# Refining a minibinder against the MO25-like protein At5g47540

The binder covers a mostly helical surface of the plant MO25-like protein At5g47540, where aromatic and aliphatic side chains form a nonpolar strip bordered by charged and polar groups. Two helices of the 82-residue minibinder lie along this strip, and an acidic loop reaches its edge.

Target sequence: IRLLVWFQFFTEYNSKLLESSNYITRRQAVKLLADMLLDRSNSAVMTRYVSSRDNLRILMNLLRESSKSIQIEAFHVFKLFAANHNKPPDIVSILIANRSKLLRLFADFKTDKEDEQFEADKAQVIKEIAALEPKDIK

Starting binder: RKKREEEKKRRKAAGDDDSDDEEDFLEFLKEMFGEALAEAVEAAKKGDDDDDDEGKMTEEDVKEYYGTLMDLLEKFKEAVSQ

Co-folded model of the target and the binder:
Amino acid sequence: IRLLVWFQFFTEYNSKLLESSNYITRRQAVKLLADMLLDRSNSAVMTRYVSSRDNLRILMNLLRESSKSIQIEAFHVFKLFAANHNKPPDIVSILIANRSKLLRLFADFKTDKEDEQFEADKAQVIKEIAALEPKDIK
Amino acid sequence: RKKREEEKKRRKAAGDDDSDDEEDFLEFLKEMFGEALAEAVEAAKKGDDDDDDEGKMTEEDVKEYYGTLMDLLEKFKEAVSQ
């Protein structure tokens, strides 16, 4: 896989869709993104996606939107970053630098519906973020 | 769909995975973008979707989303062919 081709794709996806001024475009784009990355046939794409600091920044911004629909889909993408056992040093650094903000955001993140799987996923992400250490940056 | 999935498995098993990932993703995008747009069109016709959020999806919203997705797909096709 050529890194430049993937970089170009997600640079445009981020700027034209996920950061669109149109709420509907953003909402549909983050839902589509989650579907793309969670599809087993795209494991190579997902691996590259979670290695990019630009992509992480976009997801962290989407997690702070007021729309629950956007927040839920952004969370499904974000947990891929948290679950990556081979996090690049710059990803670990960003997560540690924003750890307290992320943990506060997840503590406040409630759904109106009882959803045991969502709560279990959230607890696991909180655990992963809380356990990051500066030695993991190397 | 099953045929594409089986072909992908055979190539990975053979370690022949380097040059075709871009083409495989392009084919996936064509299919997935098509499905996503069909869902958006259907939601706009009902005037609602599953989302409790405010913004009702209009046909104009769908056209903007569609145009942006198709522009992205065309750019990716160009990049893959280079």

Every structure and outcome here is computed, and none comes from a binding measurement. Each design is made from, and compared with, the current lead, initially the starting binder. Mutated residues always belong to the binder, and the residues they contact to the target.

## Asp51Glu + Met57Ser

In the binder's loop, Asp51 forms a salt bridge with target Arg27 and hydrogen bonds with Tyr23 and Ser69, while Met57 touches Ile24 and Gln28. Predicted affinity is about unchanged, and the lead stays. Neither replacement holds a steady contact, so these interactions may be dispensable, or offset by binder Ala40 meeting Gln28.

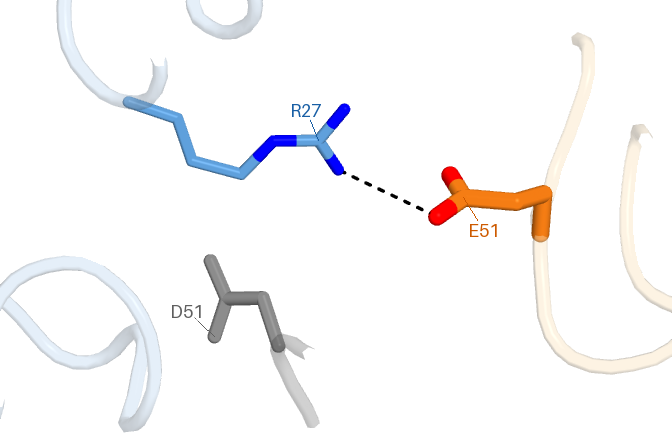
Asp51Glu near target Arg27, with the old binder overlaid on the new pose, the old side chain gray, the new orange and target residues blue. In every panel, a dashed line is a polar contact in that particular model; the text follows the consensus of the predictions, so the two can differ.

## Glu22Met + Lys75Arg + Phe76Trp

Glu22 in helix 2 pairs with target Arg2; in helix 3, Lys75 pairs with Glu12 and Phe76 rests against Val5 and Phe9. The combination is expected to reduce affinity. Met22 trades its salt bridge for nonpolar contacts, Trp76 spreads to Gln8 and Glu12, and Arg75 keeps Glu12 but lies near Lys16. Poorer charge pairing may contribute.

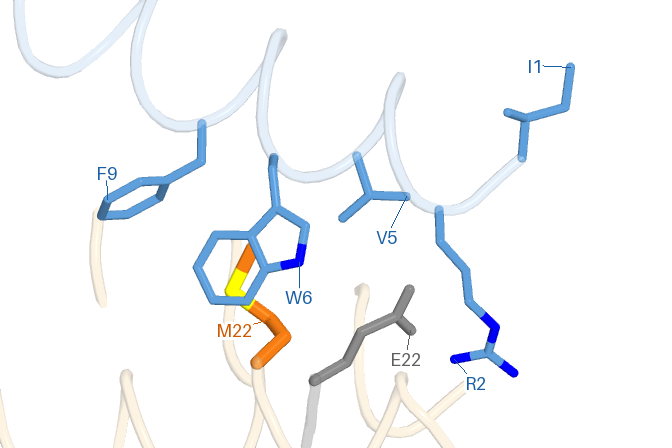
Glu22Met with target Arg2, Val5, Trp6 and Phe9.

## Phe25Ser + Asp61Ile + Glu64Arg

Phe25 sits among target Trp6, Phe9, Asn42 and Val45, while Asp61 and Glu64 hydrogen-bond to Asn22. The predicted loss is large, and the binder can no longer be placed reliably. Removing the aromatic ring is a plausible cause, though the other mutations may share responsibility.

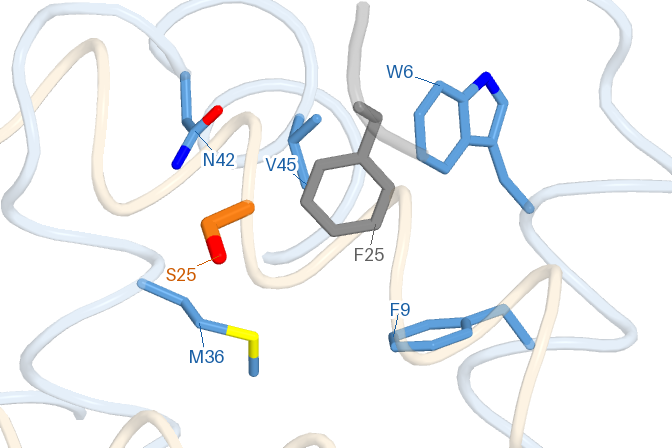
Phe25Ser overlaid on the earlier pose, with target Trp6, Phe9, Asn42 and Val45.

## Asp21Glu + Tyr65Glu + Thr68Met

Asp21 touches target Ile1, Tyr65 covers Leu17, Thr25 and Gln28, and Thr68 meets Lys16 and Leu17. These mutations are expected to reduce affinity sharply. No dependable binding arrangement emerges, perhaps because a charged glutamate is a poor substitute for a ring lying against leucine.

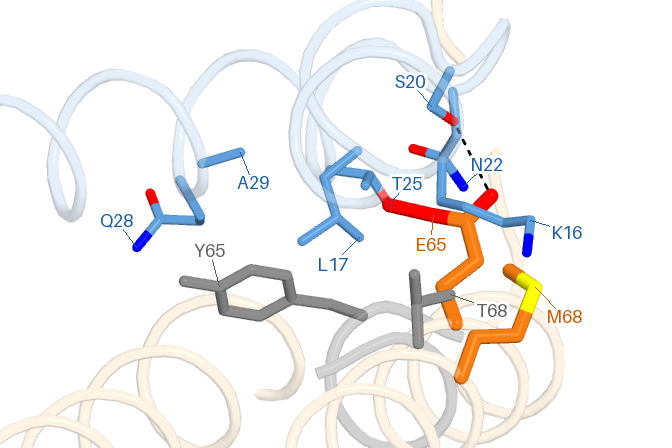
Tyr65Glu and Thr68Met with target Lys16, Leu17, Thr25 and Gln28.

## Asp21Leu + Glu64His

Asp21, early in helix 2, lies against target Ile1, and Glu64 in helix 3 hydrogen-bonds to Asn22. The pair brings a predicted gain and becomes the current lead. Leu21 reaches Trp6 and Ala44, while His64 touches Asn22 and hydrogen-bonds to Thr25. Covering nonpolar surface with leucine probably helps, although neither mutation is tested alone.

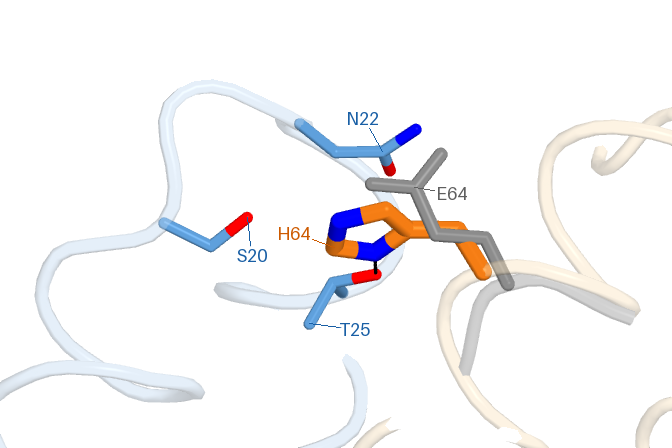
Glu64His with target Ser20, Asn22 and Thr25.

## Glu22Leu + Tyr65Pro

Glu22 pairs with target Arg2 and touches Val5 and Trp6; Tyr65 spans Leu17, Thr25 and Gln28. The result is a predicted loss. Leu22 gives up Arg2, and Pro65 gives up Leu17. Proline also lacks the backbone hydrogen-bond donor that helices use, so it may strain helix 3.

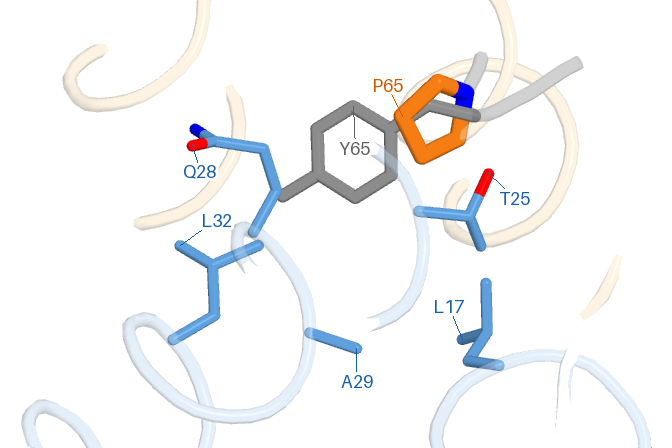
Tyr65Pro with target Leu17, Thr25 and Gln28.

## Leu21Gln + Glu22Asp + Phe33Tyr

Along helix 2, Leu21 contacts target Trp6 and Ala44, Glu22 pairs with Arg2, and Phe33 leans on Leu32. This design is expected to reduce affinity. Gln21 and Tyr33 find no lasting partner, and the shorter Asp22 only grazes Arg2. Added polarity and reduced reach seem to loosen the fit.

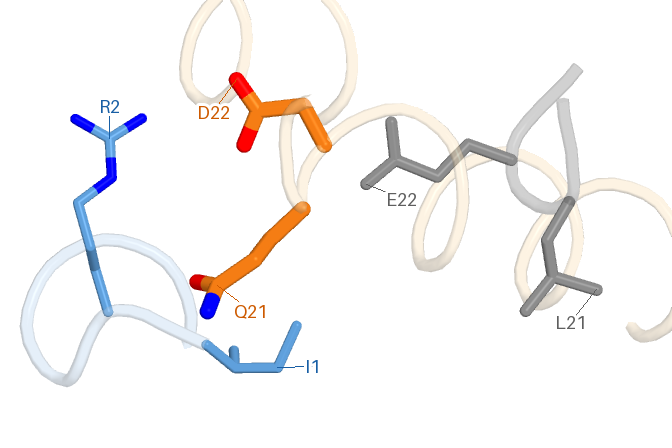
Glu22Asp and Leu21Gln near target Ile1 and Arg2, with the old binder overlaid on the new pose.

## Asp18Glu + Ala40Leu + Met57Val

Asp18 forms a salt bridge with target Arg48, Ala40 has no steady partner, and Met57 touches Ile24 and Gln28. Together the mutations are expected to enhance affinity, and all are carried forward. Glu18 keeps Arg48, touches Arg2 and hydrogen-bonds to Trp6. Leu40 covers Ile24 and Gln28, while Val57 retains Ile24. The longer side chains at 18 and 40 plausibly span gaps that the shorter ones leave open.

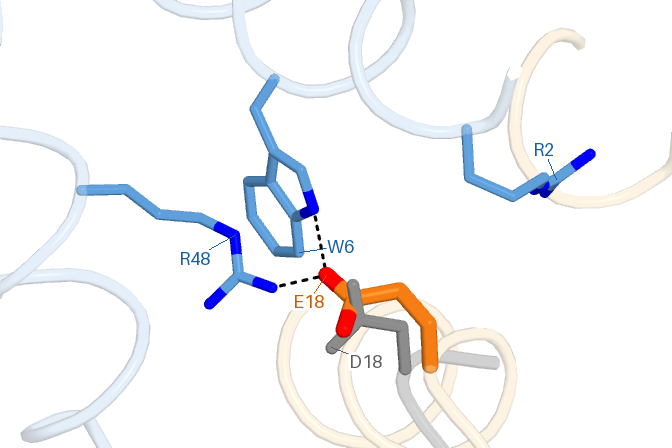
Asp18Glu with target Arg2, Trp6 and Arg48.

## Lys8Glu + Phe25Tyr + Leu72Phe

Lys8 in helix 1 makes no steady contact, Phe25 nestles among target Trp6, Phe9, Asn42 and Val45, and Leu72 meets Phe9 and Tyr13. A large predicted loss follows. Glu8 stays unengaged, Tyr25 loses Phe9, and Phe72 adds Glu12 and Leu17, while binder Glu18 loses its bonds to Trp6 and Arg48. Extra bulk around target Phe9 may displace helix 2.

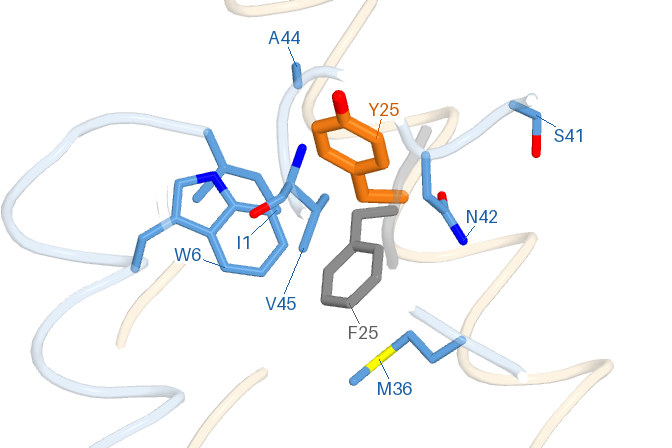
Phe25Tyr with target Trp6, Asn42 and Val45.

## Leu40Arg + Leu69Tyr

Leu40 lies over target Ile24 and Gln28, and Leu69 against Leu17. Replacing both is expected to reduce affinity greatly. Arg40 merely brushes Gln28, and Tyr69 shifts to Leu32. These sites appear to suit a compact nonpolar side chain, though the two effects cannot be separated.

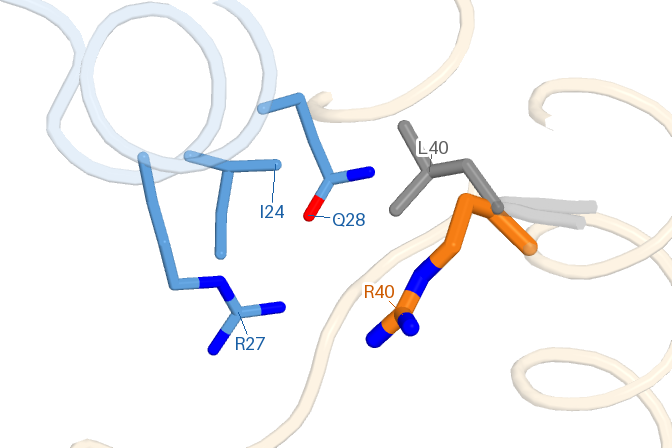
Leu40Arg with target Ile24, Arg27 and Gln28.

## Leu72Tyr + Ala79Gly

In helix 3, Leu72 contacts target Phe9 and Tyr13, and Ala79 contacts Val5. The predicted loss is large. Tyr72 adds Glu12, Leu17 and a hydrogen bond to the Phe9 backbone, but Gly79 scarcely reaches Val5, and binder Met32 and Phe33 leave target Leu32. The ring may wedge the surfaces apart, and glycine may weaken the helix.

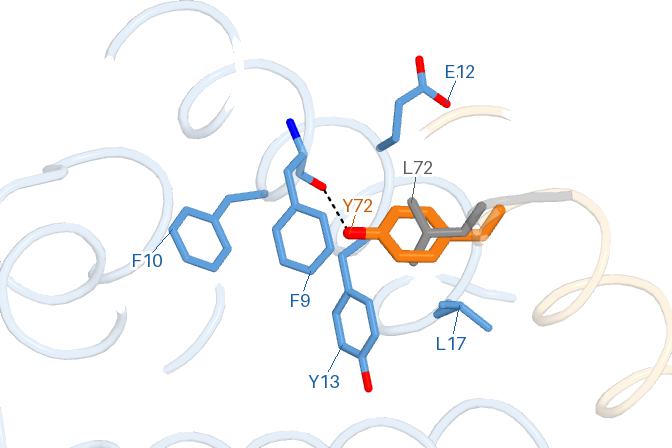
Leu72Tyr with target Phe9, Glu12, Tyr13 and Leu17.

## Phe25Leu + Phe28Leu + Ala79Leu

Phe25 occupies the patch around target Trp6 and Phe9, Phe28 covers Met36, Asp39 and Asn42, and Ala79 meets Val5. This set is expected to reduce affinity steeply. Leu25 keeps only Trp6 and Val45, and Leu28 just skims Ser41 and Asn42, although Leu79 adds Gln8. Leucine probably cannot cover as much surface as the rings do.

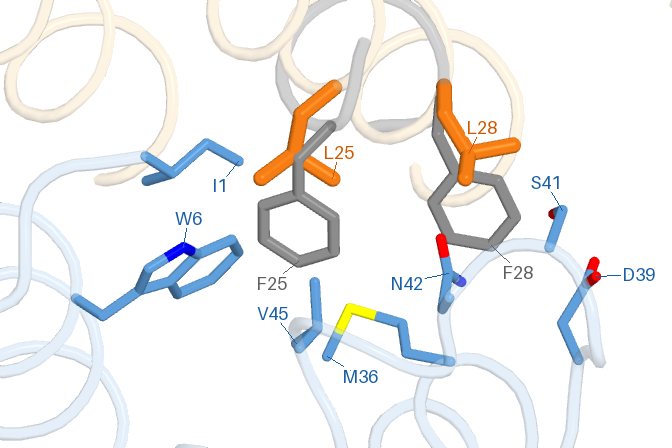
Phe25Leu and Phe28Leu with target Trp6, Met36, Asn42 and Val45.

## Glu22Trp + Asp61Phe

Glu22 pairs with target Arg2, and Asp61 hydrogen-bonds to Asn22. Predicted affinity hardly moves, so the lead is retained. Trp22 lies across Val5, Trp6, Val45 and Arg48, and Phe61 across Ile24, Thr25 and Gln28. Broader packing may compensate for the lost polar bonds.

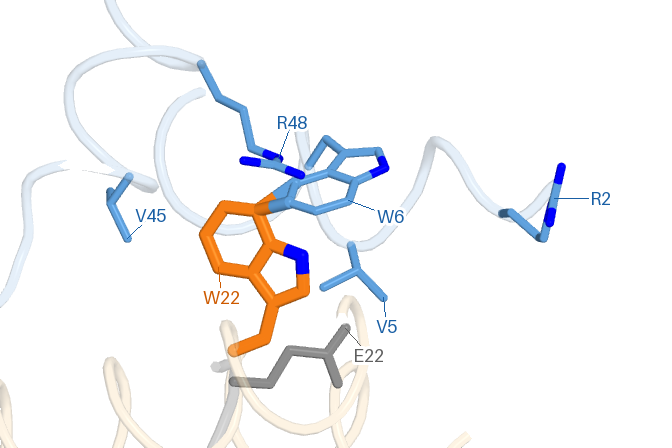
Glu22Trp with target Arg2, Val5, Trp6, Val45 and Arg48.

## Glu5Asp + Leu21Tyr + Phe76Asp

Glu5 has no steady partner, Leu21 touches target Trp6, Ala44 and Val45, and Phe76 covers Val5, Trp6 and Phe9. The outcome is a large predicted loss. Asp5 remains free, Tyr21 keeps only Ala44, and Asp76 only Phe9. Placing a carboxylate against nonpolar surface is likely costly, and tyrosine may fit poorly at 21.

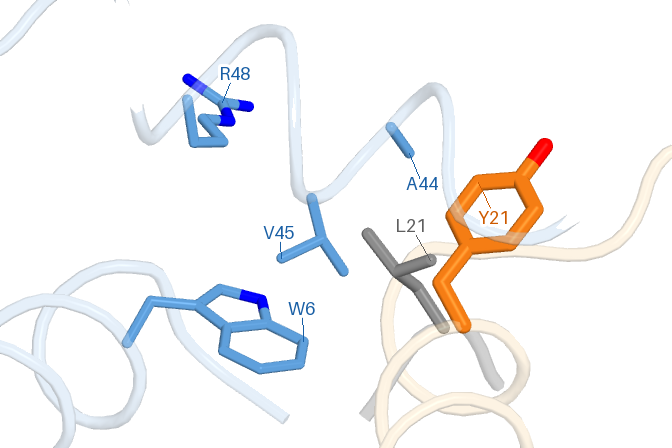
Leu21Tyr with target Trp6, Ala44, Val45 and Arg48.

## Ser19Gln + Phe28Tyr + Gly55Val

Ser19 and the loop's Gly55 lack steady contacts, while Phe28 rests on target Met36, Asp39 and Asn42. The design is expected to enhance affinity and becomes the current lead. Tyr28 keeps the ring's contacts and adds hydrogen bonds to Asp39 and Asn42, Val55 meets Tyr23, and Gln19 grazes Arg2. Both the hydroxyl and the new loop contact could contribute.

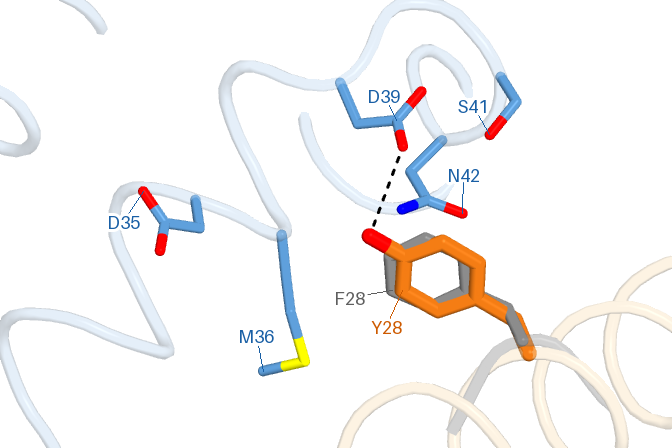
Phe28Tyr with target Met36, Asp39 and Asn42.

## Glu18Lys + Glu22Val

Glu18 bonds with target Arg48 and Trp6, and Glu22 pairs with Arg2. Exchanging these acids gives a predicted loss. Lys18 holds no steady contact, and Val22 touches only Trp6. Both salt bridges disappear, and the target's arginines probably repel the lysine.

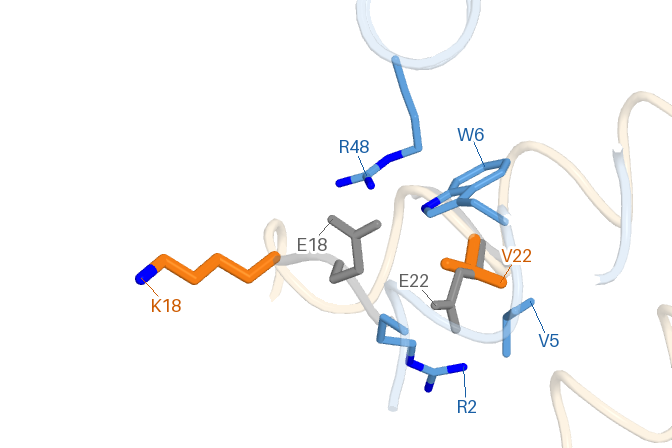
Glu22Val and Glu18Lys with target Arg2, Val5, Trp6 and Arg48.

## Lys56Pro + His64Leu

The loop's Lys56 has no steady partner, while His64 touches target Asn22 and hydrogen-bonds to Thr25. Affinity is expected to stay about level, and the lead is unchanged. Pro56 brushes Ile24 and Leu64 keeps only Asn22, suggesting that the bond to Thr25 is not essential.

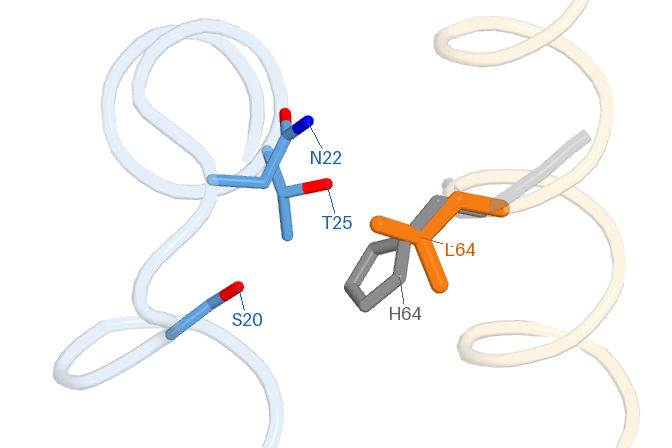
His64Leu with target Ser20, Asn22 and Thr25.

## The final design

The best design carries Asp18Glu + Ser19Gln + Asp21Leu + Phe28Tyr + Ala40Leu + Gly55Val + Met57Val + Glu64His. It shows a large predicted gain over the start, with a confidently modelled interface.

Final sequence: RKKREEEKKRRKAAGDDEQDLEEDFLEYLKEMFGEALAELVEAAKKGDDDDDDEVKVTEEDVKHYYGTLMDLLEKFKEAVSQ

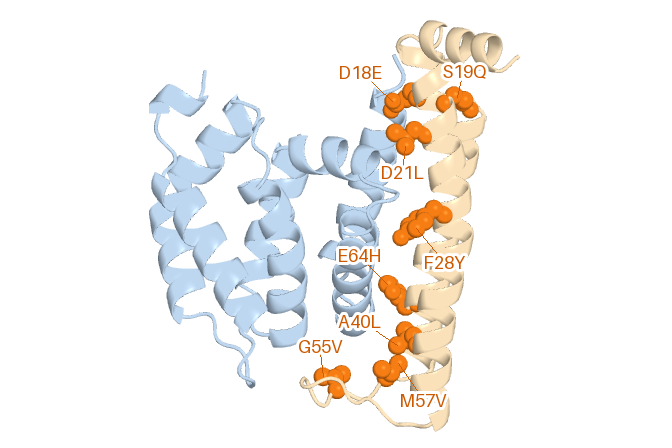
The final complex, with the target pale blue, the binder pale orange and side chains that differ from the start as orange spheres.

## What this target wants from a binder

Because the mutations come in groups, preferences at single positions are inferences. At the center, the predictions favor closely fitted nonpolar side chains: binder Leu21, Phe25, Leu72 and Phe76 around target Trp6 and Phe9, binder Tyr65 and Leu69 on target Leu17, and binder Leu40 on target Ile24.

At the edges, they favor binder Glu18 and Glu22 facing target Arg48 and Arg2, a tyrosine at 28 that bonds to target Asp39 and Asn42, and a valine at 55 against target Tyr23. Binder positions 51, 56, 57, 61 and 64 appear more tolerant, and tryptophan may substitute at 22.

The predictions argue against shrinking the binder's rings at 25 and 28, adding a hydroxyl at 25, or placing an aromatic ring at 72. They also disfavor positive charge at 18, charged residues at 40, 65 and 76, and proline or glycine in helix 3.